Side-chain swaps in a minibinder for a bacterial DUF3783 protein

The surface this binder covers belongs to a bacterial DUF3783 domain-containing protein. It consists of an exposed beta strand, the helices on either side and the loops that connect them. The binder, 69 residues long, lays a strand of its own alongside the target's.

Target sequence: MKERIVCFALGLSGEDMEKGRASFYGLNREIRLDVVAVTEDMLDAQVGKILDGVTAGFEPNNTGKQQSGATALPPDLNQYRVVMVNTMEREQVLQVMRSFKAVLRDPQELIFAVITDTARTWTFGDYIGHLGREHEHMKSRNPG

Starting binder: SREEVIKKLKELLEKLKKDKYVKFSEEEIKKYYKILTENGFQFSIQFEEENFVIKASDLGEQIEKFLAQ

Structure prediction before any mutation:
């Protein structure tokens, strides 16, 4: 069994997600990176349940289905671009972060989060809301 | 042990009072992550400036409540 990282991506188009995945492959060929779009119907789903489903059932060649374009989100959440990873291994997180930052616009605005055991108990809506609030809180404490 | 948990939470509380933005070594983040998770604290972890960062603007308040019981 090959080692695998699952990322949930908010606010990235299908093209952006594929660019990030391809960039990661250029840095690390030993680990499979799966990039899963967060869709509106996932916002009420628990992060851990979706993650377990993806981990148990997702294989890269399962349908041949092309990734769809940008995912529609409610307006209050569409201001953020977030990449949520299921690893605490520092090297792996760095490689994911560098991969997306190298190929996406305004890389300083990207939010990278680690899916913790605590986060797994939240819905995606609650998790993303927390990440956004903490991002805005940081900006207000350091306005310059 | 509960005494060790309280000691570590007091240490974390003091760090939060001194710095707006606390960076942790990999060893430190694993320790605090475990303590916070096992004791029901609400937080997230982000990765900024090549470091893990514990994100909870009210973490100090959560710790103070825990210590007061």

All structures here are predictions, and every outcome comes from scoring their interfaces, not from measurement. Each variant is built on and compared with the baseline, the best design up to that point. Swaps are always in the binder.

1. Y33->V, in the second helix, is predicted to boost binding greatly. The tyrosine lies against target T116 and hydrogen-bonds to target D117. Valine gives up that bonding, keeps T116 and meets target M88. Binder E26, K30 and T37 also gain contacts, with target R90, M88 and T118 respectively, so removing the bulky ring probably lets the helix settle better. This becomes the baseline.

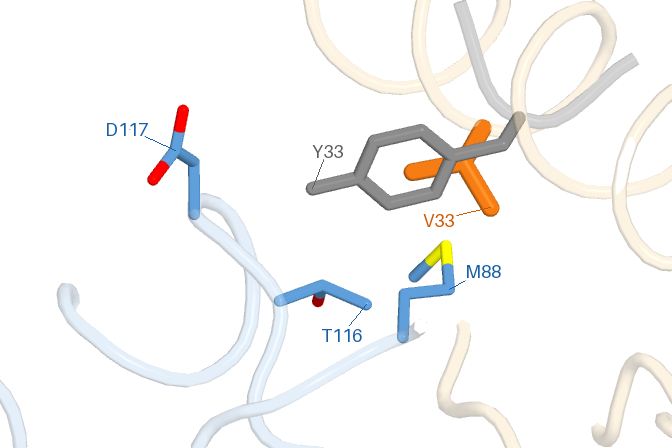
Y33->V beside target M88, T116 and D117, with the old side chain gray, the new one orange and target residues blue. Here and below, any dashes link polar atoms that lie close in one sampled model; a bond that most other predictions lack is treated as absent in the text.

2. Q46->R with E48->S, both in the second strand, is predicted to be harmless but no help. Arginine trades glutamine's contact and hydrogen bond with target L131 for contact with target I111. Position 48 only grazes target M138 either way. The baseline stays.

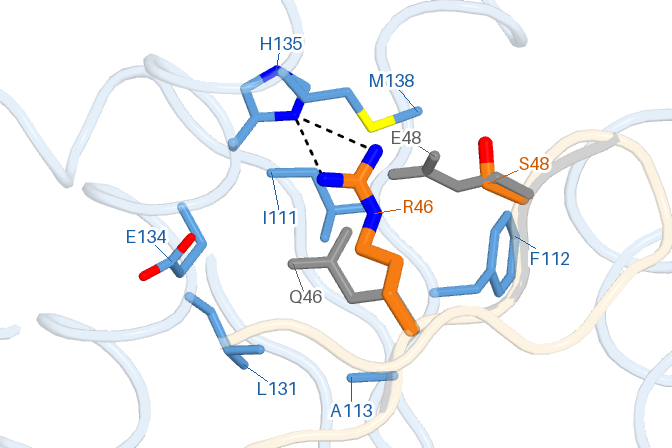
Q46->R and E48->S near target I111, L131 and M138.

3. I29->V with F47->M is inferior by the score. In the second strand, F47 rests against target R90, V93, L94 and M97. Methionine keeps the backbone bond to target F112 and touches that residue, but loses R90 and L94. In the second helix, the shorter valine hardly reaches target M88. Either loss of nonpolar contact could be responsible.

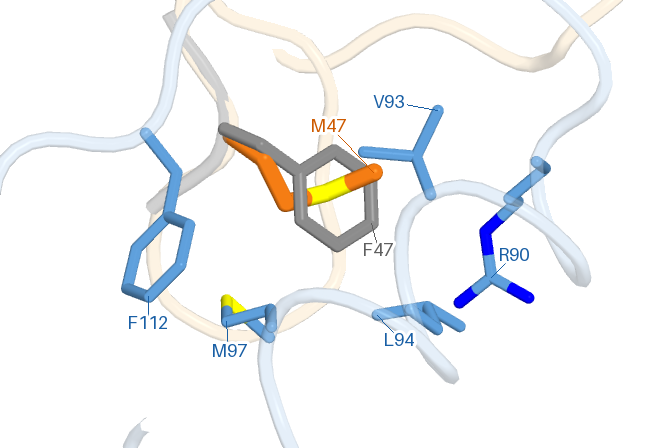
F47->M among target R90, V93, L94, M97 and F112.

4. E26->L with Q42->H is predicted to diminish binding. E26, in the second helix, sits near the like charge of target E89, but it also hydrogen-bonds to the backbone of target R90, which a leucine side chain cannot do. In a loop, histidine drops Q42's hydrogen bond to target W122. The lost polar contacts may outweigh any relief from repulsion.

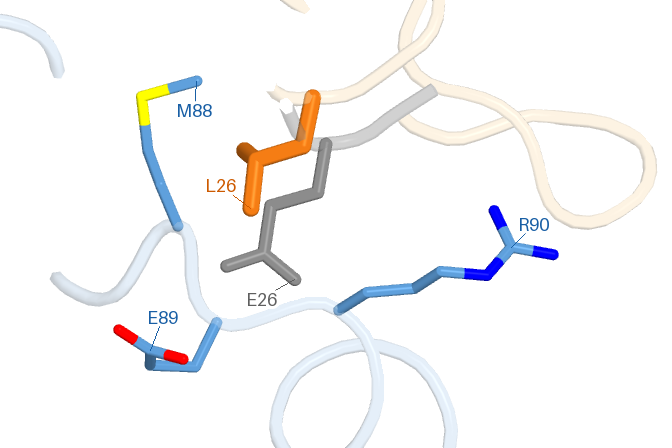
E26->L beside target M88, E89 and R90.

5. K20->G with S57->Y, both in loops, is predicted to be helpful. Serine hydrogen-bonds to target E134 and touches H137. Tyrosine spreads across target R133, E134 and H137 and hydrogen-bonds to R133, while binder S44 and Q46 pick up bonds to E134. Position 20 makes little contact before or after, so the broad ring is the likelier cause, though this pair cannot establish that. Both swaps join the baseline.

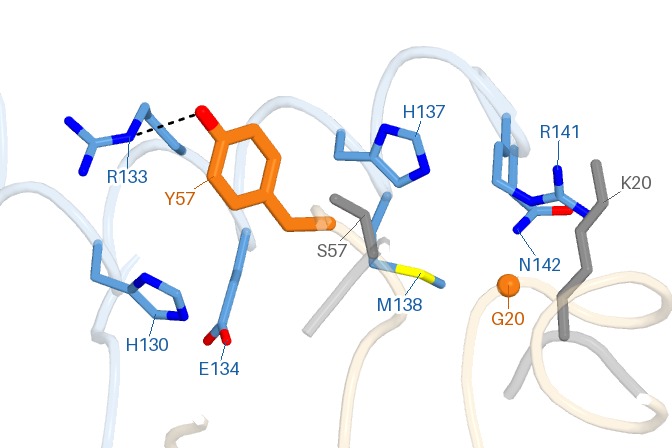
S57->Y and K20->G with target R133, E134, H137, M138 and R141.

6. Y21->S with Q46->N comes out superior by the score. Serine, in the first strand, still touches target M138. Asparagine keeps the hydrogen bond to target E134 but lets go of L131, and binder Y57 now also reaches target H130. Smaller side chains may allow a closer fit along this target helix, although the contacts leave the cause uncertain. Both are carried forward.

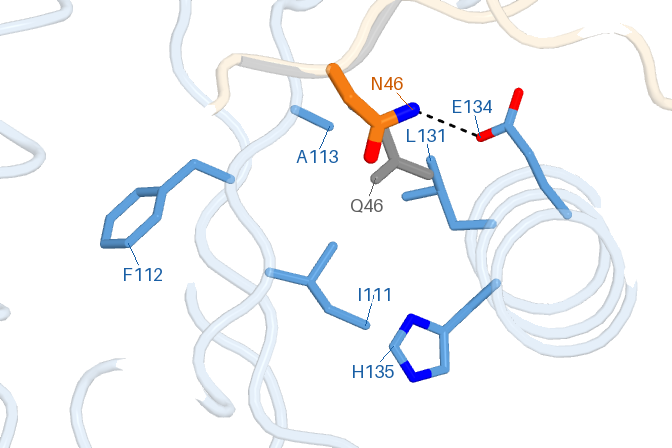
Q46->N near target L131 and E134.

7. Q42->N leaves the score essentially unchanged. The shorter amide rests against target W122 instead of hydrogen-bonding to it, suggesting that this bond is dispensable. The baseline keeps its glutamine.

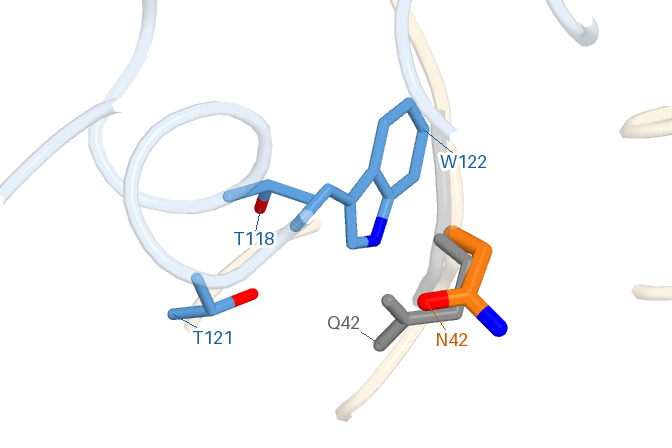
Q42->N beside target T118, T121 and W122.

8. K17->E with Y57->Q is predicted to be very harmful. K17, in the first helix, only brushes target R141, and glutamate finds no lasting partner. Glutamine at 57 retains target E134 and H137 but loses H130 and R133, which looks like the more costly change.

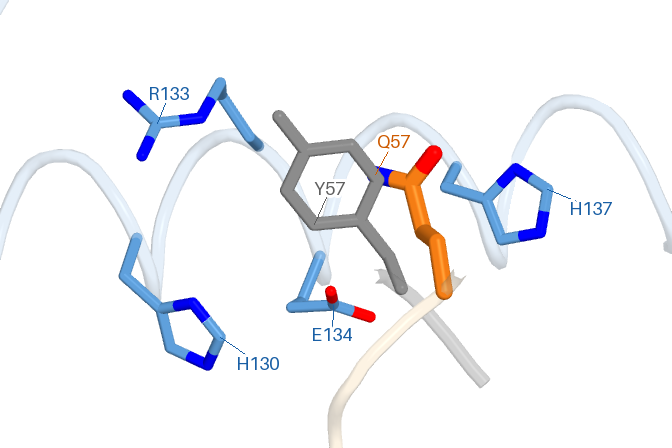
Y57->Q with target H130, R133, E134 and H137.

9. Y57->S, restoring the original residue, is far inferior by the score. Serine hydrogen-bonds to target E134 but loses the ring's contacts with H130 and R133. Binder K18 and S21 also lose touch with target R141 and M138. With nothing else swapped, this shows that the baseline's predicted binding depends heavily on the tyrosine.

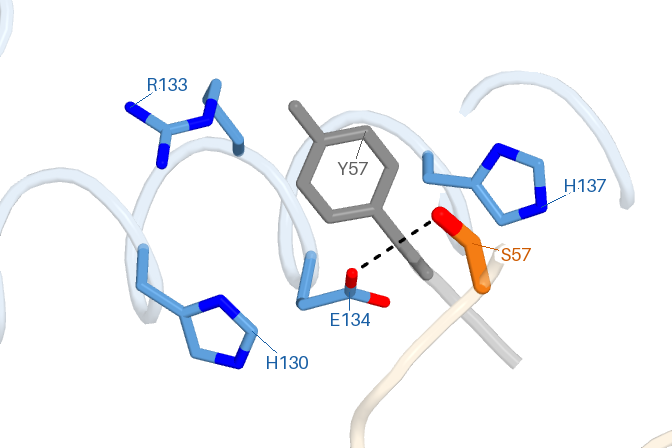
Y57->S with target H130, R133, E134 and H137.

10. K30->R with Y57->H is predicted to diminish binding. Arginine, in the second helix, touches target M88 just as lysine does. Histidine offers a ring and hydrogen-bonds to target E134, but it misses H130 and R133. A ring alone may be insufficient without tyrosine's reach.

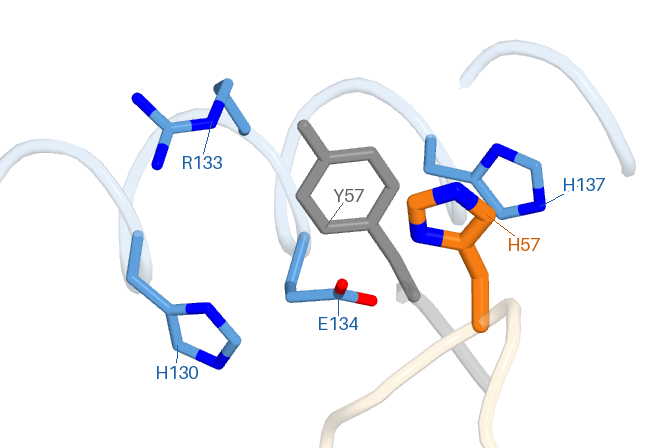
Y57->H with target H130, R133, E134 and H137.

11. The pair Q42->K and Y57->G is predicted to be harmful. Lysine leans on target W122 without the hydrogen bond, and glycine scarcely meets target E134 and H137. As with every replacement for Y57, the R133 contact disappears. The contacts do not explain why this variant suffers less than the serine one.

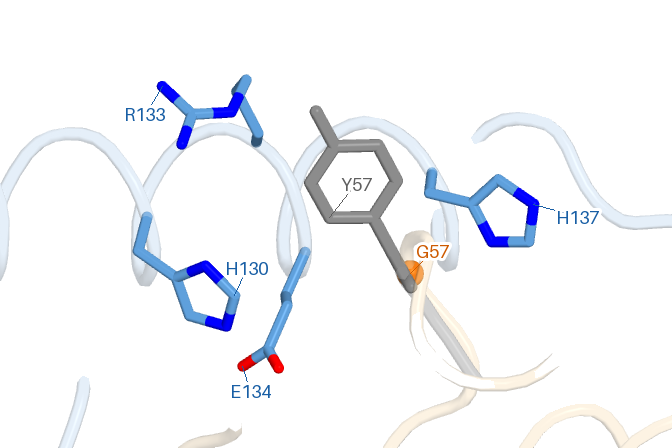
Y57->G with target H130, R133, E134 and H137.

12. N46->V with F47->V is predicted to diminish binding sharply. Valine at 46 touches target A113 but cannot hydrogen-bond to E134. Valine at 47 preserves the strand pairing and touches target M97 and F112, yet loses R90, V93 and L94. It is probably too small for this hydrophobic patch, though either swap may contribute.

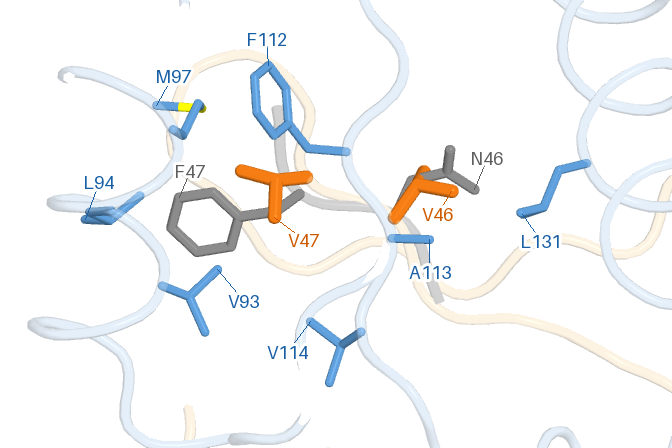
F47->V and N46->V near target V93, L94, M97, F112 and A113.

13. E49->R with E50->Q, neighbors in a loop, is markedly inferior by the score. Position 49 has almost no contact in either form. E50 makes salt bridges with target R90 and R98, whereas neutral glutamine keeps hydrogen bonding to R90 and contact with L94 but forfeits the charge pairing. Making the loop more positive beside these arginines is the likely problem.

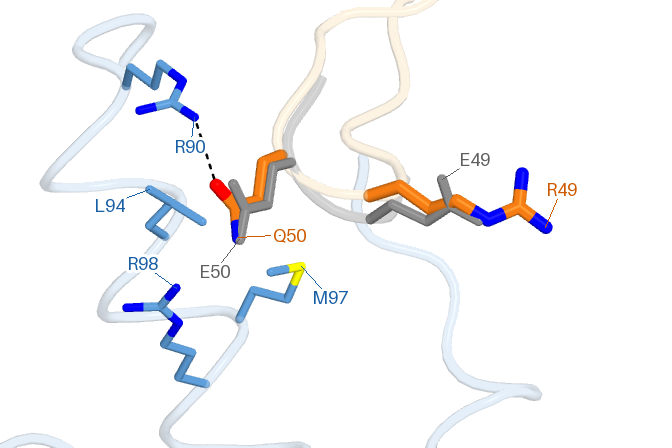
E50->Q and E49->R with target R90, L94, M97 and R98.

14. F52->M, in the third strand, is predicted to be severely harmful. Phenylalanine nestles among target M88, R90, V93 and V114. With methionine, the model cannot place the binder reliably, so there are no new contacts to read. The site appears to need more than hydrophobicity, perhaps the flat, rigid shape of a ring.

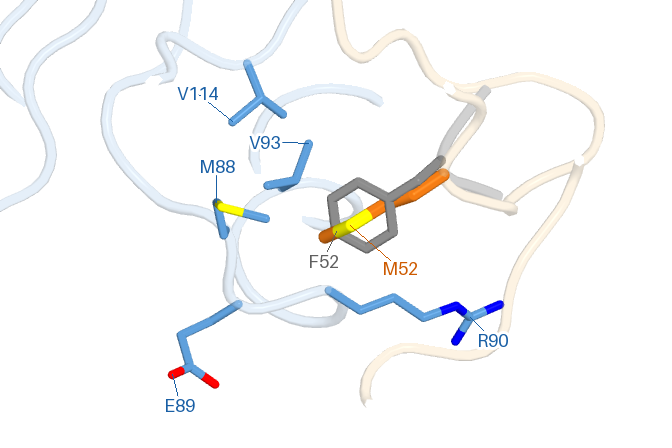
F52->M among target M88, R90, V93 and V114.

15. E26->L with I45->Y falls far below the baseline by the score, and its binding arrangement is uncertain. I45, in the second strand, pairs backbones with target V114 and fits against V114 and T116. Tyrosine may crowd this spot, but leucine also removes E26's means of bonding to target R90, so the blame cannot be divided.

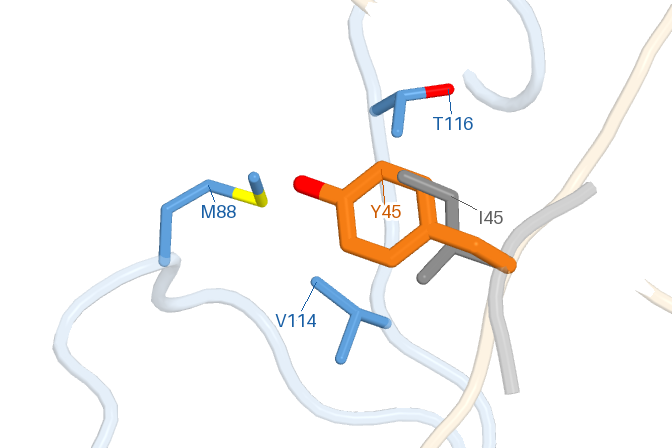
I45->Y, laid onto the earlier design's pose, with target M88, V114 and T116.

16. E26->D with D58->E is predicted to be strongly harmful. Aspartate exchanges a hydrogen bond to the backbone of target R90 for a salt bridge with it. The longer loop residue at 58 bonds to target H130 and pairs with R133. Meanwhile, binder S44 and N46 lose target E134, and K30 loses target M88. Those losses may matter, but with so many attractive gains, the contacts do not readily explain the drop.

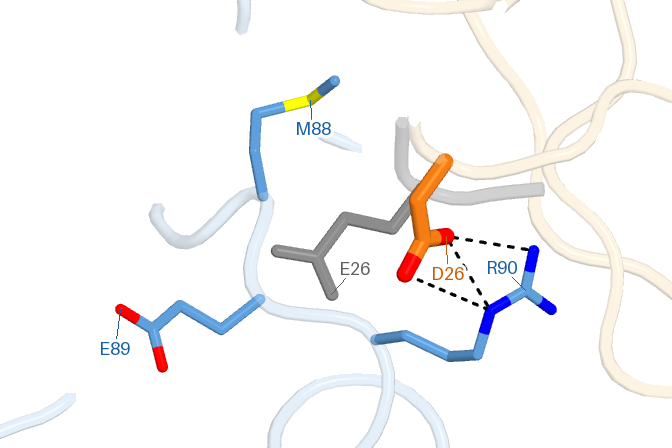
E26->D beside target M88, E89 and R90.

17. V33->R with F47->K is predicted to diminish binding drastically, leaving no trustworthy model of the complex. Lysine replaces the ring that covers target V93, L94 and M97, and burying a charge there, near R90, would probably be costly. Arginine also returns bulk to position 33, where shrinking the side chain was favorable.

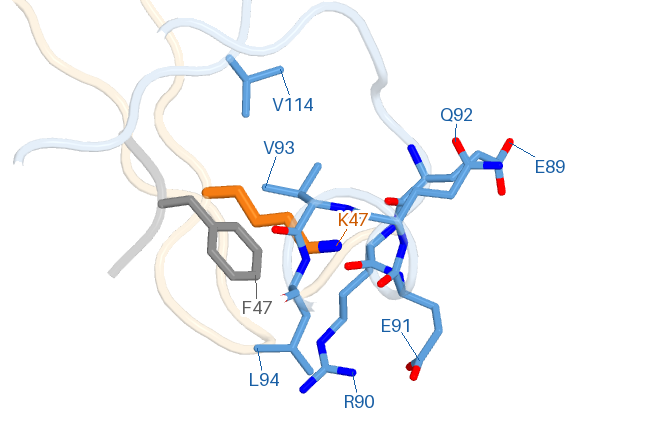
F47->K, laid onto the earlier design's pose, near target R90, V93, L94 and V114.

18. E49->Q with A56->P is much inferior by the score. Both loop positions start with only marginal contact. Glutamine finds no stable partner and proline meets target H130, while binder K18, S21 and S44 lose target R141, M138 and E134 respectively. Proline may distort the loop carrying Y57, though the lost charge at 49 could also count.

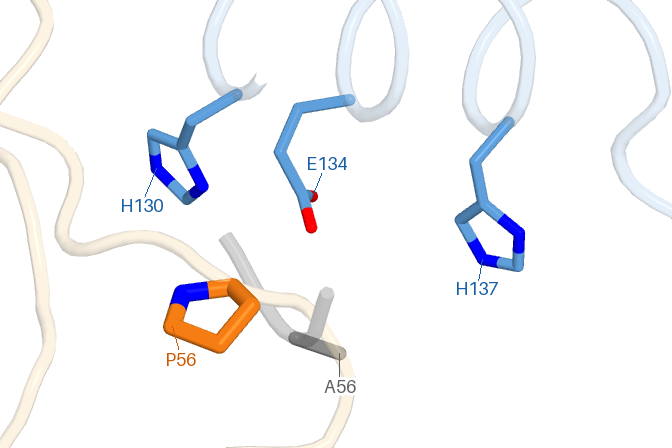
A56->P near target H130, E134 and H137.

19. For E50->Y with K55->E, the predicted harm is large, and the binder's position becomes unclear. Tyrosine cannot make E50's salt bridges with target R90 and R98. In the third strand, K55 lies against target E134 and M138, so glutamate there would put like charges together. Either change could destabilize the interface.

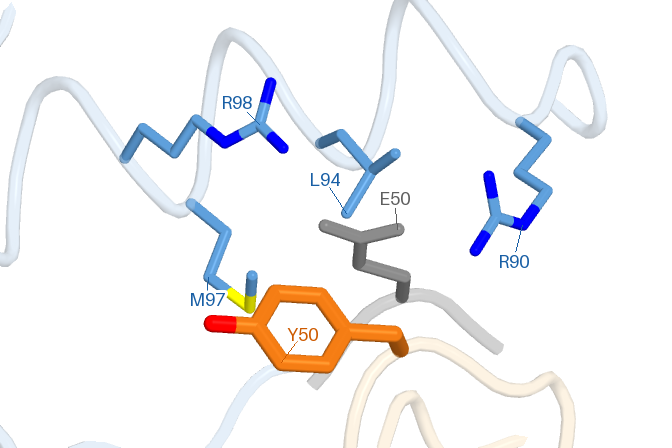
E50->Y with target R90, L94, M97 and R98.

The best design overall is variant 6, which carries K20->G, Y21->S, Y33->V, Q46->N and S57->Y. It is far superior to the start by the score, and its interface is modelled with confidence.

Final binder: SREEVIKKLKELLEKLKKDGSVKFSEEEIKKYVKILTENGFQFSINFEEENFVIKAYDLGEQIEKFLAQ

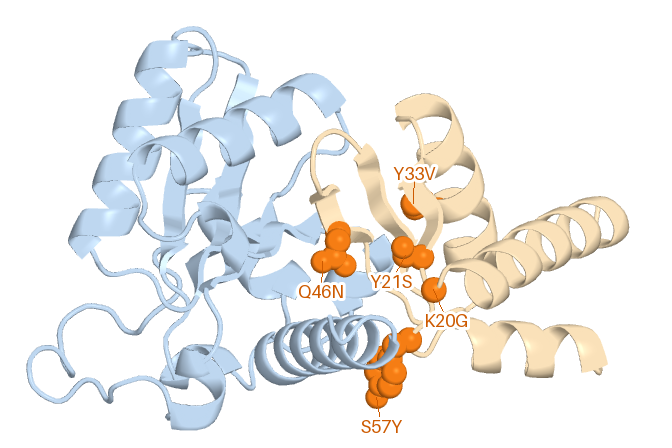
The final complex, with the target pale blue, the binder pale orange and side chains that differ from the start as orange spheres.

For this target, the predictions favor a paired strand supported by aromatic side chains. Binder I45 and F47 bond through their backbones to target V114 and F112, while F47 and F52 cover the patch formed by target M88, V93, L94, M97 and V114. On the other flank, they favor tyrosine at binder position 57, spanning target H130, R133, E134 and H137. The evidence is most direct for F52, Y57 and a compact valine in place of tyrosine at 33, since each is tested alone.

Paired swaps also point toward glutamate at binder 50 facing target R90 and R98, glutamate at 26 near the R90 backbone, and asparagine at 46 and lysine at 55 beside target E134. Position 42 accepts either amide. The predictions argue against smaller or charged replacements for the aromatics, bulk at 33 or 45, proline at 56 and loss of negative charge in the loop at 49 and 50.